Scientist: The target is the Holliday junction resolvase RecU from Spiroplasma, with this sequence: MHLPNNRGMFLETLLNYTIQKYFDHNIGLFFKRVVNIIPLEKNQHIITKSYFKEKTGCDYYGLYQGHYIEFEAKETNQQKFNLNNIKAHQLKQLALVKKHHGISFIIIYFHYYDRYFILSYQKLTEWIKLIPTKQIPVSFFEENGYELFLTLPNFLDFKPVLNQLINCI

The starting design is a minibinder with this sequence: MSEGEREGKAEIMRKVLRKQGLSEEEIDRVVALFLRAWREKDAAAAREAQQLIFELAGEEVMRPVMEMAGLPASLDATDEEFEEALR

Here is the predicted structure of the unmutated complex.
Amino acid sequence: MHLPNNRGMFLETLLNYTIQKYFDHNIGLFFKRVVNIIPLEKNQHIITKSYFKEKTGCDYYGLYQGHYIEFEAKETNQQKFNLNNIKAHQLKQLALVKKHHGISFIIIYFHYYDRYFILSYQKLTEWIKLIPTKQIPVSFFEENGYELFLTLPNFLDFKPVLNQLINCI
Amino acid sequence: MSEGEREGKAEIMRKVLRKQGLSEEEIDRVVALFLRAWREKDAAAAREAQQLIFELAGEEVMRPVMEMAGLPASLDATDEEFEEALR
């Protein structure tokens, strides 16, 4: 018998507060991608049977200062980030966003270290091309990413990193 | 609100309050009140949590925490406003 997996709701809950704060203060317009369903049966105004449409994008997307932003949020209980936790369609989406001059990245929460990082799609691909292991140590995020800090009132405020990423395009 | 959402909010509160210098005992008191408020729809527990955060850390901390909890941030909020937010 295995223990139930802890669901990775912490980072998503935190980010949802941050993007709500951005909306409330006209800082930027961000969304959590909704699960698409296909209704099969209805009874008046209630869907009584449905199925899930296949996902095609990353969890979060938005507009900031005229730039399209898309990113995936991941958590790990491990000391290293396992690249296999990024689905093929997510990686493809991040690549397409970059190809179309948008800003694409991952946000990773390391529970073991209690640390949060942004890693751009470009830096992620540098690891993939040059390093044979699928296990990315926290030092790579420290050296090549941007650390985020949990603060009030914006919680996990990633706006300063967006400003830096915009300056790099 | 699901139990996973309550647990996620509670963990965020713990981290935020810890960074504000609250002791683990103070954090446990605050989180217990929010969990009771959400699980039992207990408006008095919610108001007590608001007051406790205000006393321990001030309005600048209390306001965003209450907003994250989906609860009134005003110290003048009525019992009806707390009850409505918990519904």

Colleague: All structures and outcomes here come from computation, not from measurement.

Scientist: Consider E5M in the binder. Is it predicted to raise, lower or preserve binding?

Colleague: Preserve it, so the starting design remains the baseline. Glu5, in the binder's first helix, only grazes the target's Met9. Methionine offers a greasier side chain but finds no lasting contact there.

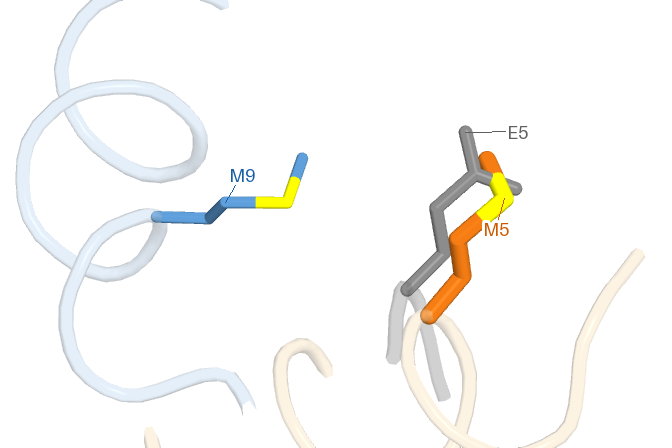
E5M beside the target's Met9, with the old side chain in gray, the new one in orange and target residues in blue. Here and below, any dashes link polar atoms that lie close in one sampled model; some don't hold up in repeat predictions, and the text doesn't count them.

Scientist: How would you label G4L for predicted binding: gain, loss or neutral?

Colleague: Neutral, and the baseline stays. Gly4, also in the first helix, has no stable contact with the target, whereas leucine reaches the target's Met9. That hydrophobic contact apparently adds too little to matter.

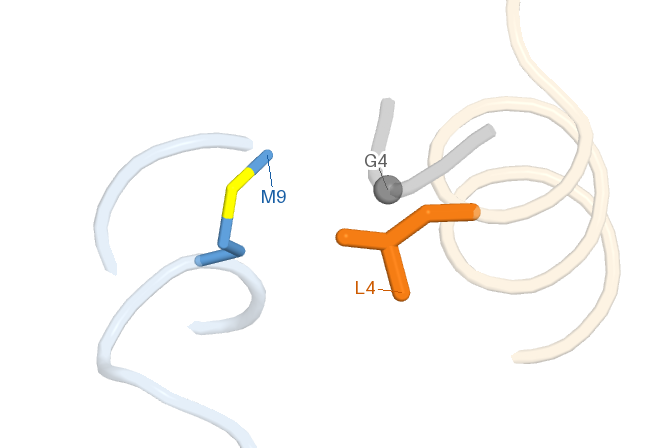
G4L with the target's Met9.

Scientist: What is your best estimate for E5L: does it strengthen, weaken or preserve binding?

Colleague: Preserves it, by this estimate, so it is not kept. Leucine rests against the target's Met9 and Thr13, making more contact than either glutamate or methionine at this position. All three fare alike, which suggests that this end of the helix contributes little.

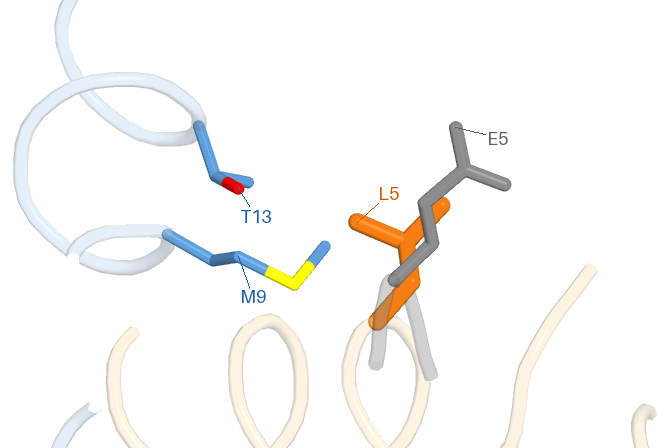
E5L with the target's Met9 and Thr13.

Scientist: Take L22A. Should we expect it to raise, lower or preserve binding?

Colleague: Raise it, in the prediction, and L22A enters the baseline. Position 22 lies in a binder loop, and neither leucine nor alanine holds a contact with the target. The differences appear in the binder's fourth helix: Val65 replaces Val61 against the target's Leu152, and Pro64 moves from Leu152 to the target's Phe155. The smaller side chain may let that helix settle differently, though this is an inference.

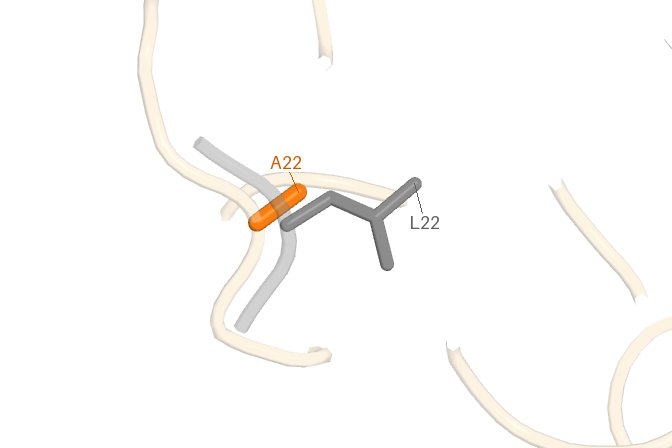
L22A, with no target residue near enough to be drawn.

Scientist: Is A85L a predicted gain, a loss or neutral?

Colleague: Neutral, leaving the baseline as it is. Ala85 sits in the binder's fifth helix without engaging the target, and leucine does not engage it either. The extra hydrophobic surface has no partner across the interface.

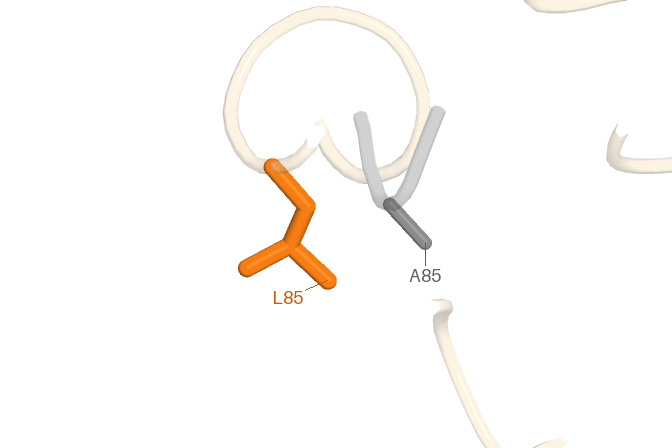
A85L, with no target residue within drawing range.

Scientist: Would you estimate that V61L strengthens, weakens or preserves binding?

Colleague: Weakens, by this estimate, so valine stays. In the baseline, Val61 of the fourth helix just brushes the target's Leu152, and the longer leucine loses even that. The binder's Pro64 slips from the target's Phe155 back to Leu152, while the binder's Ile12 lets go of the target's Thr13. The added bulk seems to unsettle the fit of both helices.

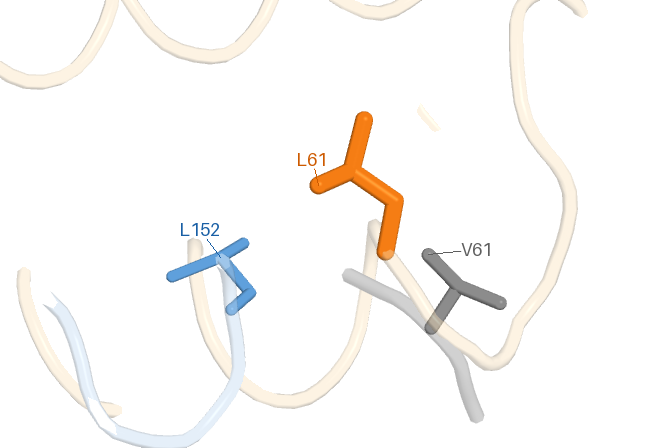
V61L with the target's Leu152.

Scientist: Consider M68V. Does the prediction have it raising, lowering or preserving binding?

Colleague: Lowering it, and the change is dropped. Met68, in the fourth helix, lies against the target's Tyr17 and Phe155 and makes a backbone hydrogen bond to Tyr17. Valine keeps all of this, but the binder's Pro64 leaves the target's Pro153, and Val61 and Pro64 take over Leu152 from Val65. A new hydrogen bond from the binder's Lys19 to the backbone of the target's Leu150 does not compensate. Long, flexible methionine probably fits these aromatic rings better than short, branched valine.

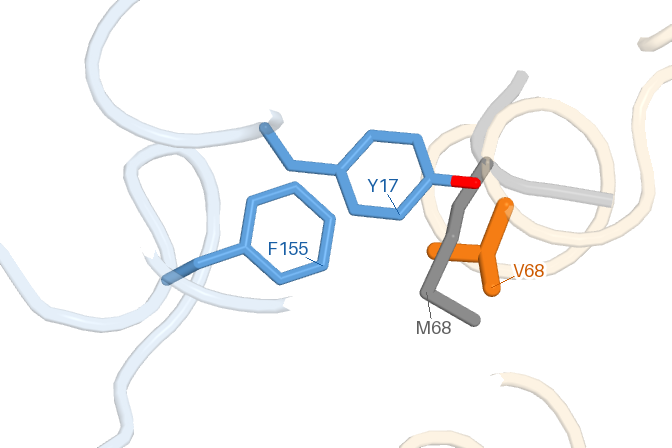
M68V with the target's Tyr17 and Phe155.

Scientist: Label G8V for me: a computed gain, a loss or neutral?

Colleague: A gain, so the baseline now carries L22A and G8V. Gly8, in the first helix, makes only glancing contact with the target's Phe10. Valine nestles against both Phe10 and Thr13. It plausibly fills a space that glycine leaves empty, extending the hydrophobic patch that the binder's Ile12 forms one turn along.

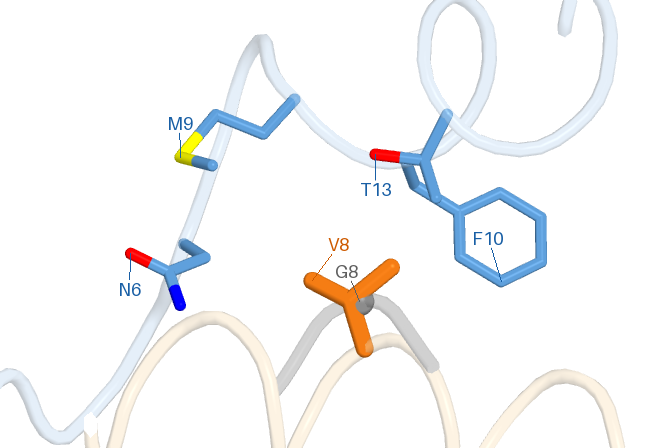
G8V with the target's Asn6, Met9, Phe10 and Thr13.

Scientist: By your best estimate, does M62A strengthen, weaken or preserve binding?

Colleague: Weakens, by this estimate, and methionine is retained. Met62, in the fourth helix, lightly touches the target's Leu152, and alanine does not. The binder's Val65 also gives up Leu152 to Val61. The binder's Glu11 and Lys19 gain contacts with the target's Pro4 and the backbone of Leu150, respectively, without making up the difference. Methionine may help position its helix despite having so little direct contact.

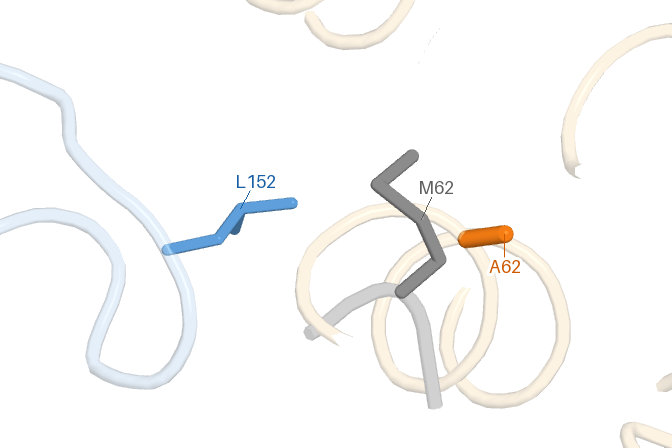
M62A with the target's Leu152.

Scientist: What about E55A: is binding expected to rise, fall or hold?

Colleague: To hold, so the baseline is unchanged. Glu55 is in the binder's third helix and has no persistent target contact, nor does alanine. Removing this charge costs no interaction across the interface and creates none.

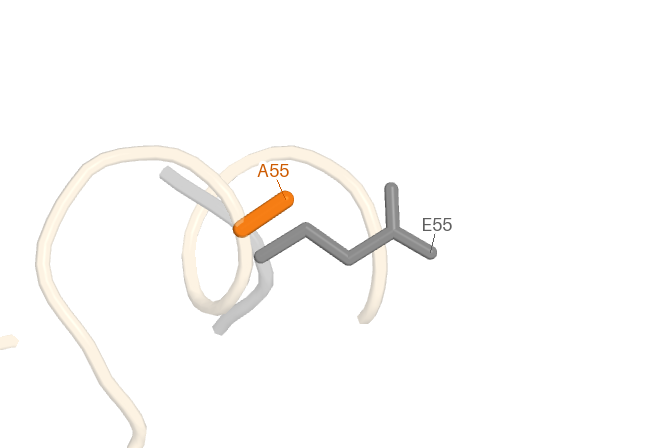
E55A, with no target residue close enough to show.

Scientist: Gain, loss or neutral: what is predicted for E67M?

Colleague: A loss, so it is set aside. Glu67, in the fourth helix, forms a salt bridge with the target's Lys21. Uncharged methionine cannot replace that pairing and finds no other partner. The binder's Val65 again yields the target's Leu152 to Val61 and Pro64. The salt bridge likely helps anchor this helix.

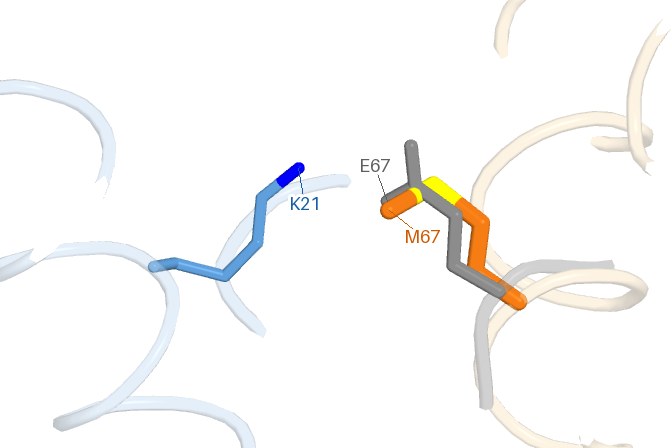
E67M with the target's Lys21.

Scientist: Could you estimate whether E11I strengthens, weakens or preserves binding?

Colleague: Weakens, by this estimate, and glutamate stays. Glu11, in the first helix, leans on the target's Phe10, and so does isoleucine, so the direct contacts do not explain the result. Farther away, the binder's Val61 and Pro64 once more displace Val65 from the target's Leu152. An aromatic neighbor evidently does not guarantee that a hydrophobic change will help.

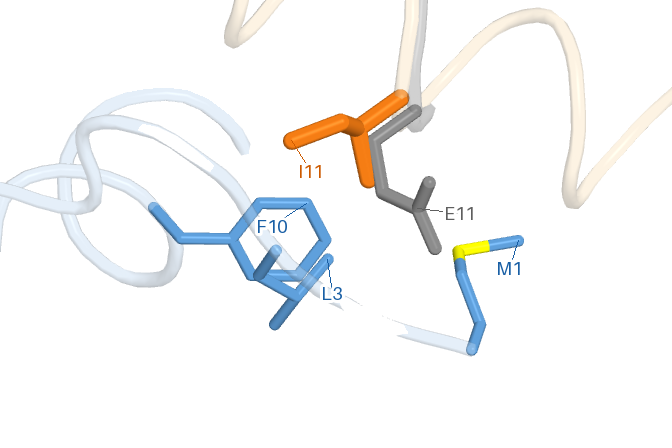
E11I with the target's Met1, Leu3 and Phe10.

Scientist: Consider M62K. Is it modelled as raising, lowering or preserving binding?

Colleague: Lowering it, so the baseline keeps Met62. Lysine loses methionine's light touch on the target's Leu152. The binder's Pro64 trades the target's Phe155 for Leu152, and its Val16 comes off the target's Leu150, although its Lys19 gains a hydrogen bond to that residue's backbone. Since both small alanine and long, charged lysine do worse, the position seems to need size and hydrophobicity together.

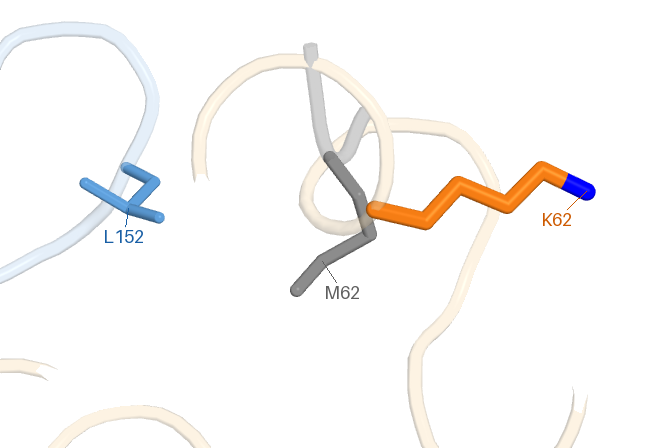
M62K with the target's Leu152.

Scientist: Which predicted label fits K19L: gain, loss or neutral?

Colleague: Neutral, and it is not carried forward. Lys19, in the first helix, skims the target's Phe149 and Leu150. Leucine sits more firmly on Leu150, a reasonable hydrophobic match, but brings no clear benefit. This position appears to tolerate either chemistry.

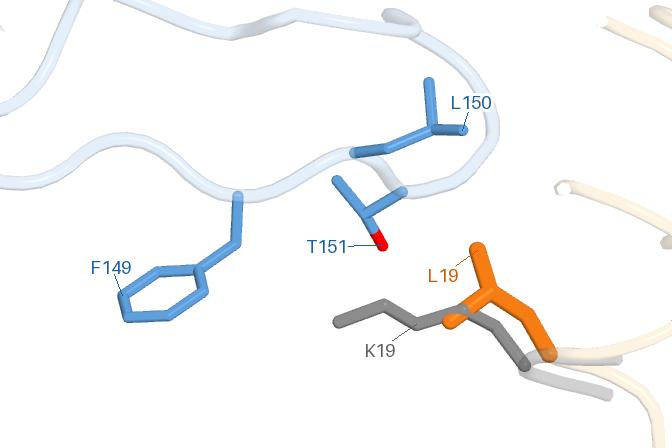
K19L with the target's Phe149, Leu150 and Thr151.

Scientist: And your best estimate for V8F: stronger, weaker or preserved binding?

Colleague: Preserved, by this estimate, so Val8 remains. Phenylalanine keeps valine's contacts with the target's Phe10 and Thr13 and extends to Leu14 and Tyr17, but the binder shifts on the target. The binder's Ile12 exchanges the target's Leu14 and Phe155 for Leu150, which the binder's Lys15 releases. The binder's Pro64 and Met68 also pick up the target's Leu152. The large ring seems to redistribute the packing more than improve it.

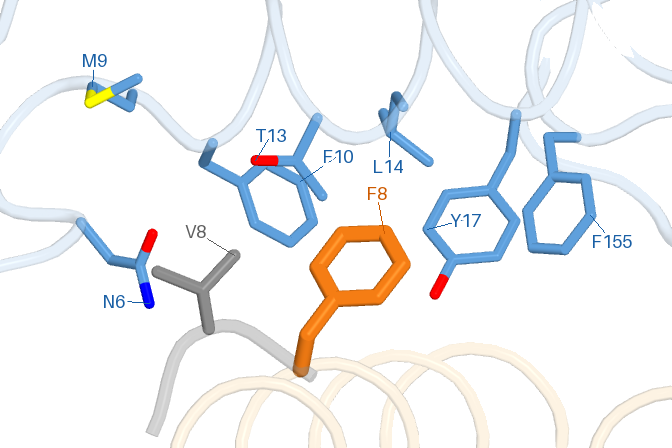
V8F with the target's Asn6, Met9, Phe10, Thr13, Leu14, Tyr17 and Phe155.

Scientist: Which design comes out best overall?

Colleague: The one with L22A and G8V. It is predicted to bind far better than the start, and its interface is modelled with confidence. Its sequence is: MSEGEREVKAEIMRKVLRKQGASEEEIDRVVALFLRAWREKDAAAAREAQQLIFELAGEEVMRPVMEMAGLPASLDATDEEFEEALR

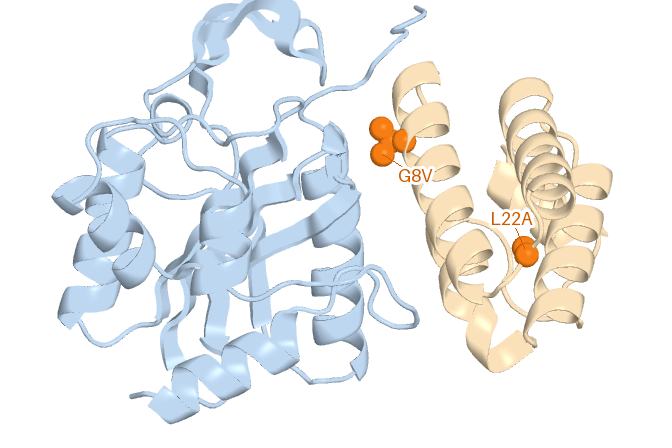
The final complex, with the target in pale blue, the binder in pale orange and the side chains changed by L22A and G8V as orange spheres.

Scientist: So what does this target want from a binder?

Colleague: The predictions favor hydrophobic coverage of two target regions: the helical face bearing Phe10, Thr13, Leu14 and Tyr17, and the loop bearing Leu150, Leu152, Pro153 and Phe155. From the binder's first helix, Ile12 spans both, Val16 covers the loop's leucines, and position 8 does better with a hydrophobic side chain than with glycine, valine being enough. From the fourth helix, Pro64 and Val65 meet the loop, while Met68 lies against the aromatic rings.

Charge has its place too: the binder's Glu67 pairs with the target's Lys21, and its Lys15 with the target's Asp114, though no trial changes Lys15, Ile12, Val16, Pro64 or Val65. Supporting binder positions favor alanine at 22, valine at 61, methionine at 62 and glutamate at 11.

The predictions argue against removing the Glu67 charge, shortening Met68, enlarging Val61, making Met62 small or charged, or putting isoleucine at 11. Each of those losses comes with the binder's Val65 leaving Leu152 or its Pro64 leaving Phe155, suggesting that the seating of the fourth helix is worth protecting. Extra hydrophobicity at binder positions 4, 5, 19, 55 or 85 brings no expected benefit.